Interviewer: The target is a DUF3850 domain-containing protein: MREVKKKILPKYFEAVIHDKKKFEIRKDEDNLQKGDVLILKEWDGEKYTGRETSRRIEYVLRNVPEYGLMSGYVIAGW

The starting antibody Fv is: VH: QVQLQQSGPRLVRPSQTLSLTCAISGDSISNRLSSWSWIRQSPSRGLEWLGRTFLLETWENDYAVSVKSRITVNPDTSRNQFTLQLNSVTPEDTALYYCARIDYSLGSSSSYFDYWGQGTLVTVSS VL: QSALTQPASVSGSPGQSITISCTGTSSNIGAYDRVSWYQQHPDKAPKVLLYEVSKRASGVSSRFSGSKSGNTASLTISGLQAEDQADYHCSSYAKPELYVFGGGTKLTVL

Computed backbone of the complex, before any changes:
Amino acid sequence: MREVKKKILPKYFEAVIHDKKKFEIRKDEDNLQKGDVLILKEWDGEKYTGRETSRRIEYVLRNVPEYGLMSGYVIAGW
Amino acid sequence: QVQLQQSGPRLVRPSQTLSLTCAISGDSISNRLSSWSWIRQSPSRGLEWLGRTFLLETWENDYAVSVKSRITVNPDTSRNQFTLQLNSVTPEDTALYYCARIDYSLGSSSSYFDYWGQGTLVTVSS
Amino acid sequence: QSALTQPASVSGSPGQSITISCTGTSSNIGAYDRVSWYQQHPDKAPKVLLYEVSKRASGVSSRFSGSKSGNTASLTISGLQAEDQADYHCSSYAKPELYVFGGGTKLTVL
Repeated sequence: MREVKKKILPKYFEAVIHDKKKFEIRKDEDNLQKGDVLILKEWDGEKYTGRETSRRIEYVLRNVPEYGLMSGYVIAGW
Repeated sequence: QVQLQQSGPRLVRPSQTLSLTCAISGDSISNRLSSWSWIRQSPSRGLEWLGRTFLLETWENDYAVSVKSRITVNPDTSRNQFTLQLNSVTPEDTALYYCARIDYSLGSSSSYFDYWGQGTLVTVSS
Repeated sequence: QSALTQPASVSGSPGQSITISCTGTSSNIGAYDRVSWYQQHPDKAPKVLLYEVSKRASGVSSRFSGSKSGNTASLTISGLQAEDQADYHCSSYAKPELYVFGGGTKLTVL
């Protein structure tokens, strides 16, 4: 049960808090796994706004360049 | 301070449409960090979430499966209010109806109903 | 019936602690830490007490606490006072329902 912090732009932050956006696409520098908690910190491009939200990862899709997901990237869903 | 003021008829005949309005003060219906819900309460079923409207890129809705075929929730941005329309009502739709705001709290994934309207008891009867 | 199961009533004496249970499934309470509790006095709208299982809303007494184990969430009220006599409702995020509620629990303070 590891917490991983990631920046998120306001548009996507809003979709996450309304439970419409249920995934993140990330370069997998943190080796994301099922059970990890993403802390999504709203970042406006210059500074953190002070808003954040968290989601526990339920599934990670990786190693599927044949579906257009660039090597080294993952889709983490919750 | 946010306030939700409800209005609408209290008696509706079976098969007709139940219509209620919730007027908002102290917040904007177009606030992208809020969503606007209808919830009803009856002695036999308790509280029951019915549906919501909210603004992302466009106005969006979500409805409870139990009423999805009969419900519409619409924003009215010019009057800063939103409405409930529930079609084809039966006596089982008799309940105390509330409008409510879903709140986003800083630093959490929480969403809870922080402000509620005063409630409107709607009776469906011949 | 309600998606979440609560006892119909509970009672306690002033100064005691009581616990109200809220049982769901692996699709709601078991899957998410997004349980809220509301207090409702007669003829009043519900008022939020707790969210995210155990976090207190602004201005809520520390006498109210929450927990979760498996598919069951619990509200504990310590140091019961006469004003705690009310109905208590739990709610949870759920897929695909979005928000589900319990049937409510009437607390009587004797």

Where do they meet?

Designer: Around the target's helical E14 to H18, loop residues D19, K20 and R51, and neighboring strands. Antibody residues carry HC or LC, for heavy or light chain, numbered sequentially along each; unprefixed residues are the target's. All structures and outcomes here are computed predictions, unverified by measurement.

Interviewer: Does HC F54G make this binder stickier?

Designer: No, it is predicted to be far less sticky. This CDR-H2 phenylalanine rests against H18 and K20. Glycine removes the ring, probably a key support, and the binding pose becomes uncertain.

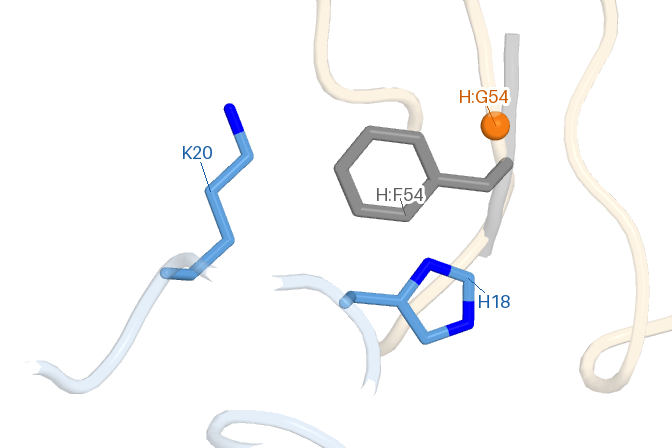
HC F54G by H18 and K20, with the old side chain gray, the new orange and target residues blue. Dashes in these pictures mark polar contacts in a single prediction; some don't hold up in repeat predictions, and the text doesn't count them.

Interviewer: Is the candidate with HC F54H, HC Y104W and HC S109T worth pursuing?

Designer: No, predicted binding is far worse. The original rings cover H18, K20 and I17, while the serine grazes T53. No reliable pose emerges, so blame cannot be assigned.

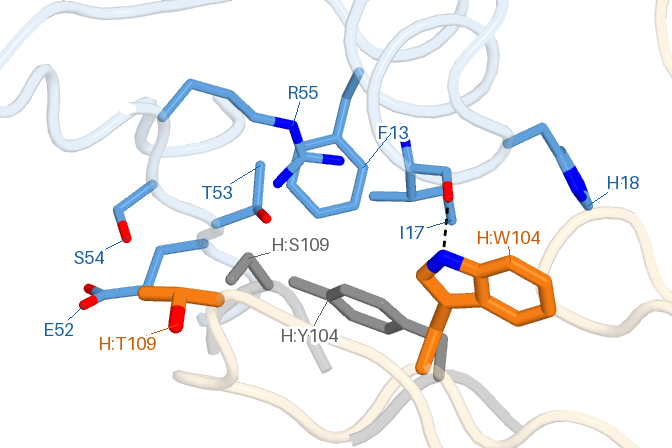
HC Y104W and HC S109T, with I17, H18 and T53.

Interviewer: With HC F54Q, HC E57D and HC G107V, does it bind less well than the running best?

Designer: Yes, far less well in the model. The ring goes, the acid pairing with K11 shortens, and a noncontacting CDR-H3 glycine gains bulk. Their new contacts are unresolved.

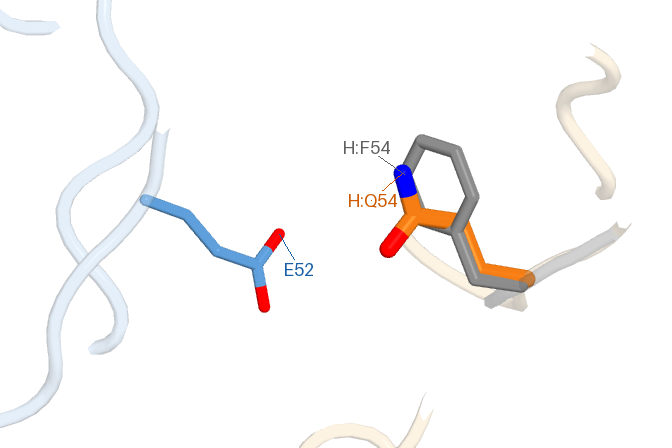
HC F54Q and E52, with the old binder laid onto the new pose.

Interviewer: Do HC R32Q, HC R52Q and HC S109N tighten or loosen the modelled complex?

Designer: They loosen it greatly, leaving no dependable pose. Both arginines hydrogen-bond with H18, and HC R32 forms a salt bridge to E14 that neutral glutamine cannot reproduce, which may contribute.

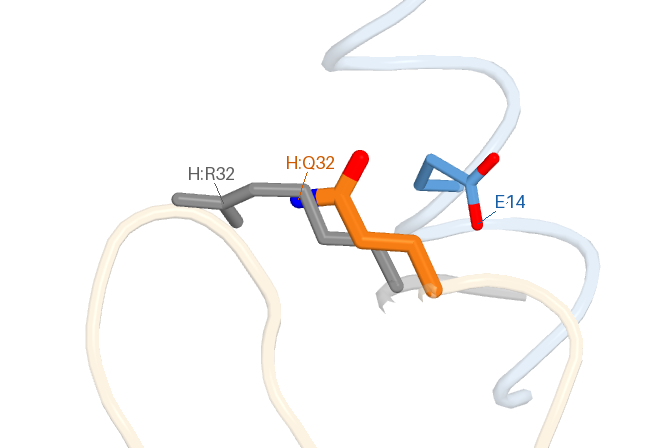
HC R32Q with E14.

Interviewer: Do HC L56D, HC N61Y and HC S108H make it stickier?

Designer: No, much less sticky, by prediction. The CDR-H2 leucine nestles against E14, A15 and K20; the others only brush the target. Aspartate might repel E14, but the pose is too uncertain to tell.

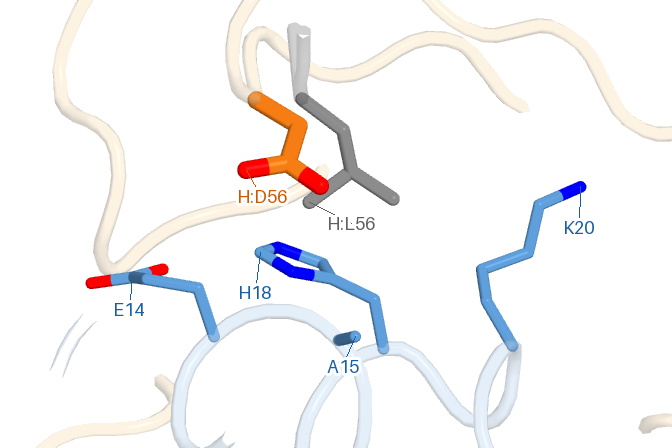
HC L56D with E14, A15 and K20.

Interviewer: Is HC L56M with HC S108N and LC A31D worth pursuing?

Designer: No, computed binding is far worse, with no settled placement. Methionine stays hydrophobic but loses leucine's branched shape, and aspartate adds charge where the CDR-L1 backbone bonds to R56. The cause is not isolated.

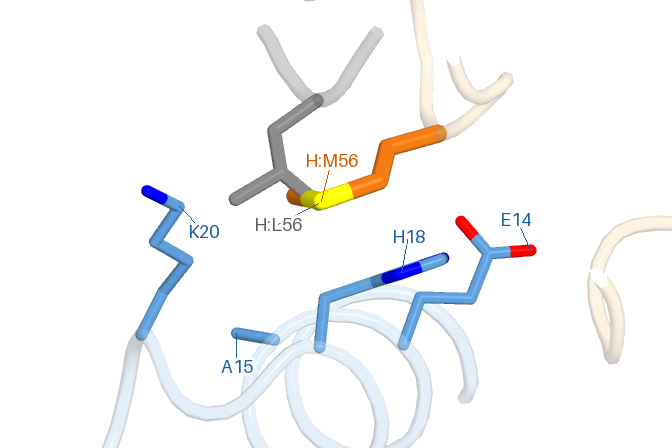
HC L56M with E14, A15 and K20.

Interviewer: Does a candidate with HC S35V, HC Y104W and HC S108F bind less well?

Designer: Yes, far less well, the model suggests. The original residues lie by H18, I17 and E52 respectively. All grow, so crowding is plausible, though no trustworthy pose confirms it.

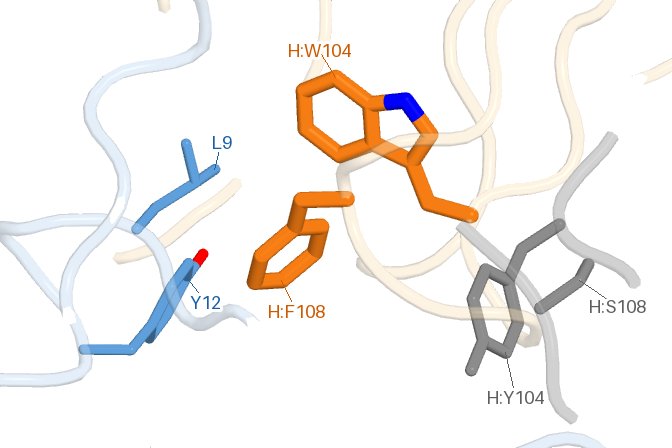
HC Y104W and HC S108F with L9 and Y12, the old binder laid onto the new pose.

Interviewer: Does HC R32Y tighten or loosen the modelled complex?

Designer: It loosens it sharply, and the docking becomes uncertain. Tyrosine cannot replace this CDR-H1 arginine's salt bridge with E14, so charge or shape probably matters here.

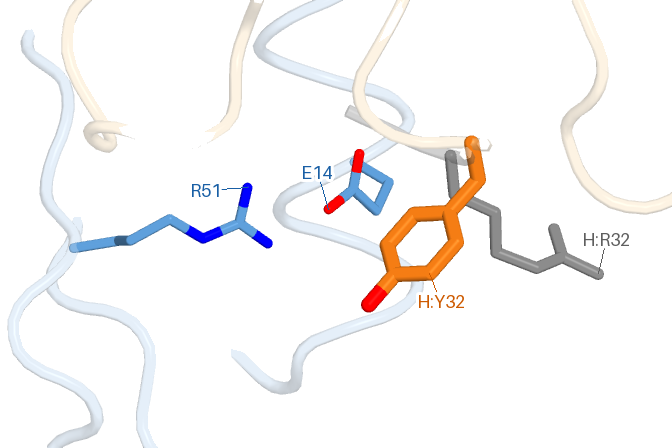
HC R32Y with E14 and R51.

Interviewer: Does HC L33Y make it stickier?

Designer: Yes, predicted stickier, and it becomes the running best. This CDR-H1 leucine leans only on R51. Tyrosine also reaches F13, E14, I17 and E42, hydrogen-bonding to both glutamates. A ring with a polar tip apparently suits this partly greasy, partly charged patch.

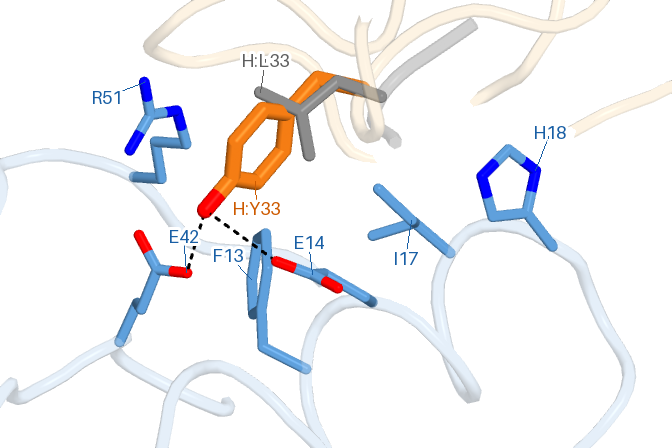
HC L33Y with F13, E14, I17, E42 and R51.

Interviewer: Is adding HC F54T worth pursuing?

Designer: No, expected binding is far worse, with no clear pose. Threonine is probably too small to replace the ring against H18 and K20.

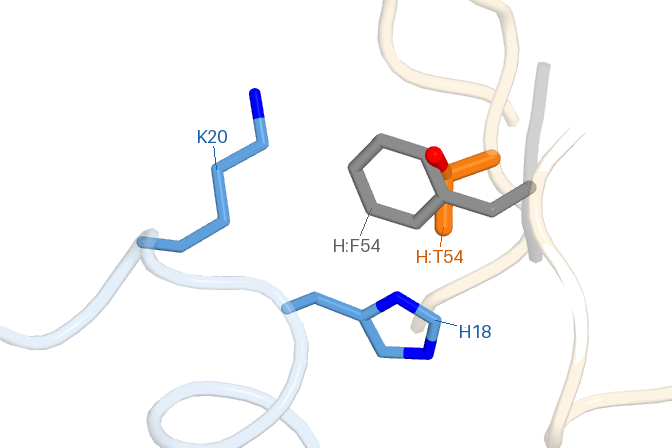
HC F54T with H18 and K20.

Interviewer: With HC E57G, HC S111G and LC P96Y, does it bind less well than the running best?

Designer: No, it is predicted to bind better, and all three carry forward. The HC E57 salt bridge to K11 disappears, as does LC K95's bond to the W78 backbone. None of the new residues makes steady contact, so contacts don't explain the gain.

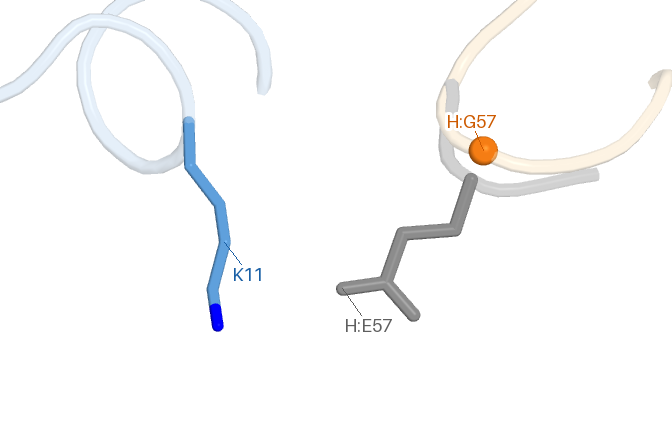
HC E57G with K11.

Interviewer: Do HC G107S, LC A31Y and LC Y32S tighten or loosen the modelled complex?

Designer: They tighten it, giving a new running best. None of these positions has steady contact just beforehand. Now LC Y31 lies against E58 and W78, bonding to W78's backbone and, through its own backbone, to R56. The serines skim the target, LC K95 pairs with E58, and HC L106 leaves G50. The tyrosine plausibly helps, but credit belongs to the group.

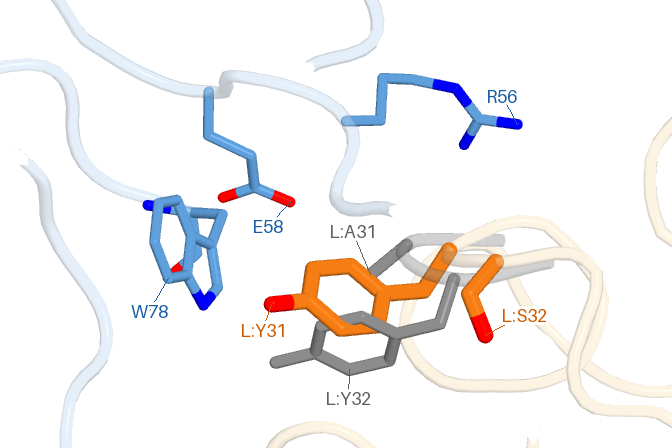
LC A31Y and LC Y32S with R56, E58 and W78.

Interviewer: Do HC S34A, LC S54K and LC L98P make it stickier?

Designer: No, about equally sticky in the model, so they are dropped. HC 34 still brushes H18, and LC 54 stays out of contact. LC 98's faint touch on D19 and HC Y104's bond to I17 go without evident net cost.

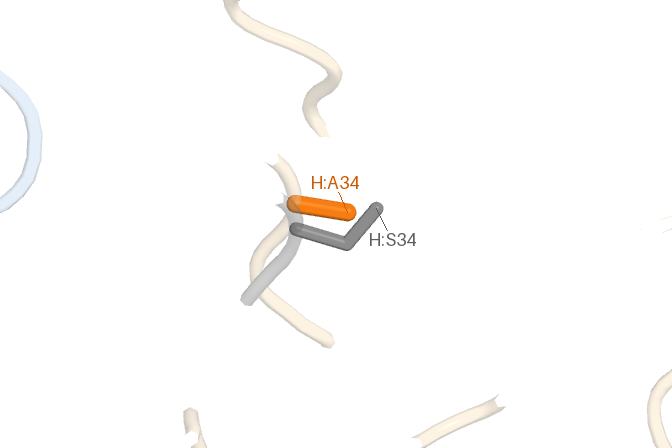
HC S34A, with no target residue close enough to draw.

Interviewer: Is HC Y33R with HC Y104L and HC S105Y worth pursuing?

Designer: No, predicted binding is far worse. Arginine gives up the tyrosine's network and puts positive charge beside R51, a likely penalty. HC L104 touches I17 and H18 but loses the hydrogen bond, while HC 105 stays peripheral.

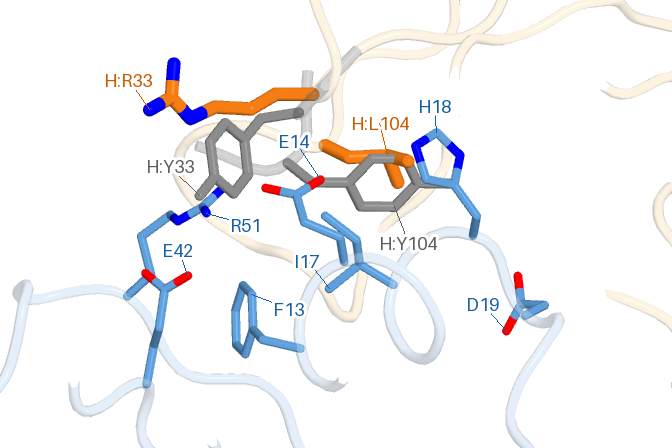
HC Y33R and HC Y104L with I17, H18, E42 and R51.

Interviewer: With HC Y33L, LC Y31A and LC Y96G, does it bind less well?

Designer: Yes, far less well, by computation. HC 33 retreats to R51 alone, LC 31 loses its hold, and LC 96 has no steady contact either way. That fits both interface tyrosines mattering, without separating them.

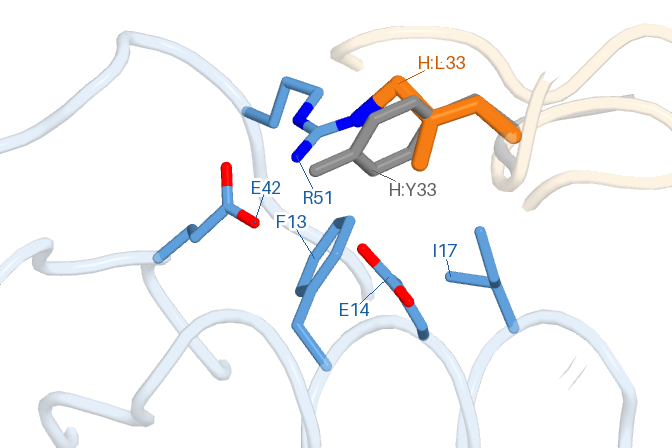
HC Y33L with F13, E14, I17, E42 and R51.

Interviewer: Do HC R32I, LC K95R and LC Y99S tighten or loosen the modelled complex?

Designer: They loosen it. Isoleucine still contacts E14 and H18, and LC R95 bonds to W78's backbone, but the salt bridges to E14 and E58 vanish, perhaps explaining the decline. Also lost are HC Y33's bond to E14, HC Y104's to I17, and LC 99's slight touch on D19.

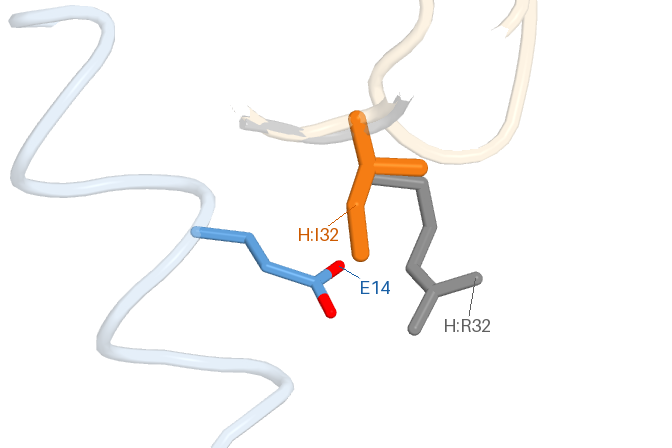
HC R32I with E14.

Interviewer: Do HC S105V, HC S108D and LC Y31E make it stickier?

Designer: No, it is predicted to be less sticky. The serines are marginal contacts. Glutamate keeps the backbone bond to R56 but loses the ring's contacts, and may repel E58. LC K95 loses its bridge to E58, though LC D33 gains one to R56.

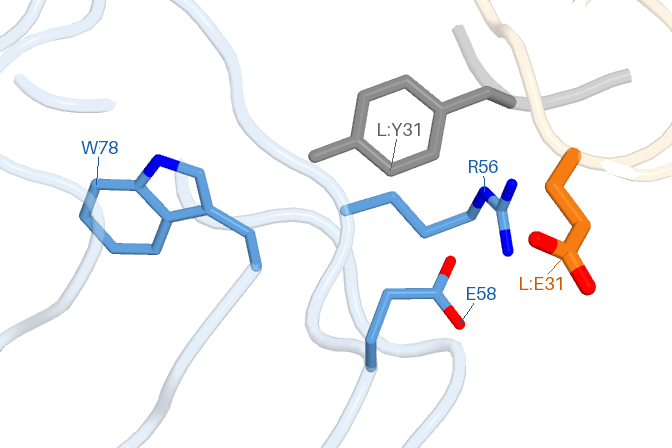
LC Y31E with R56, E58 and W78.

Interviewer: Is HC S34A with HC Y112V and LC Y93F worth pursuing?

Designer: Not for binding, which is computed as about unchanged. Phenylalanine still rests on D19, suggesting the hydroxyl is dispensable. The HC positions make little or no contact, though HC Y104's bond to I17 disappears again.

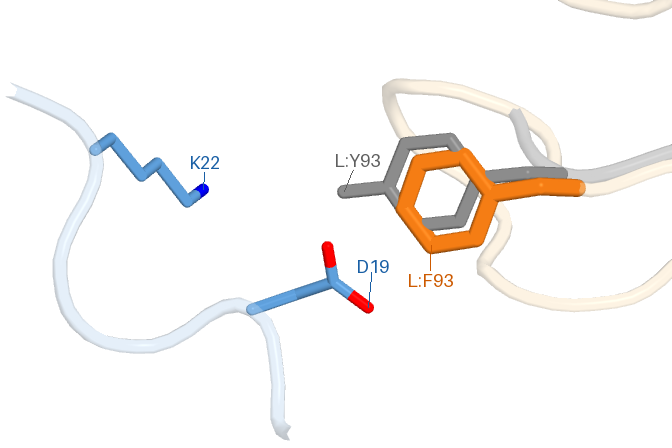
LC Y93F with D19 and K22.

Interviewer: Which candidate is best overall?

Designer: The one carrying HC L33Y, HC E57G, HC G107S, HC S111G, LC A31Y, LC Y32S and LC P96Y. It is predicted to bind far better than the start, with a confidently modelled interface: VH: QVQLQQSGPRLVRPSQTLSLTCAISGDSISNRYSSWSWIRQSPSRGLEWLGRTFLLGTWENDYAVSVKSRITVNPDTSRNQFTLQLNSVTPEDTALYYCARIDYSLSSSSGYFDYWGQGTLVTVSS VL: QSALTQPASVSGSPGQSITISCTGTSSNIGYSDRVSWYQQHPDKAPKVLLYEVSKRASGVSSRFSGSKSGNTASLTISGLQAEDQADYHCSSYAKYELYVFGGGTKLTVL

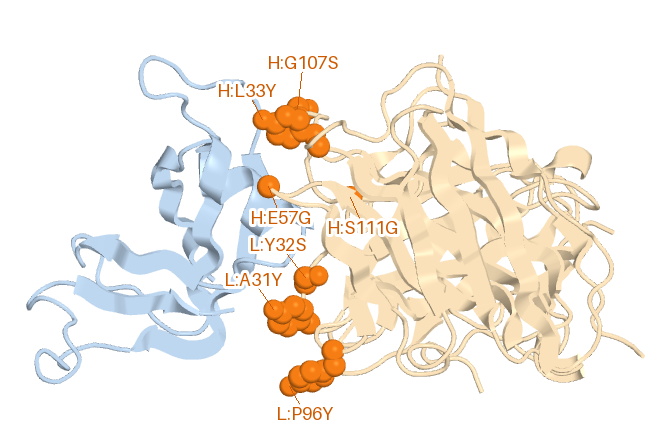
The final complex, target pale blue and binder pale orange, with changed side chains as orange spheres.

Interviewer: What does this target want from a binder?

Designer: The predictions favor tyrosine at HC 33, among F13, E14, I17, E42 and R51; arginine at HC 32 for E14; and phenylalanine at HC 54 against H18 and K20. Grouped mutations lend weaker support to tyrosine at LC 31 by E58 and W78, lysine at LC 95 for E58, leucine at HC 56 against the helix, and tyrosine at HC 104 on I17. Either tyrosine or phenylalanine seems to serve at LC 93.

They argue against shrinking HC 54 or removing HC 32's charge and, more tentatively, against a positive side chain at HC 33 or acids at HC 56 and LC 31, where each would face a like charge.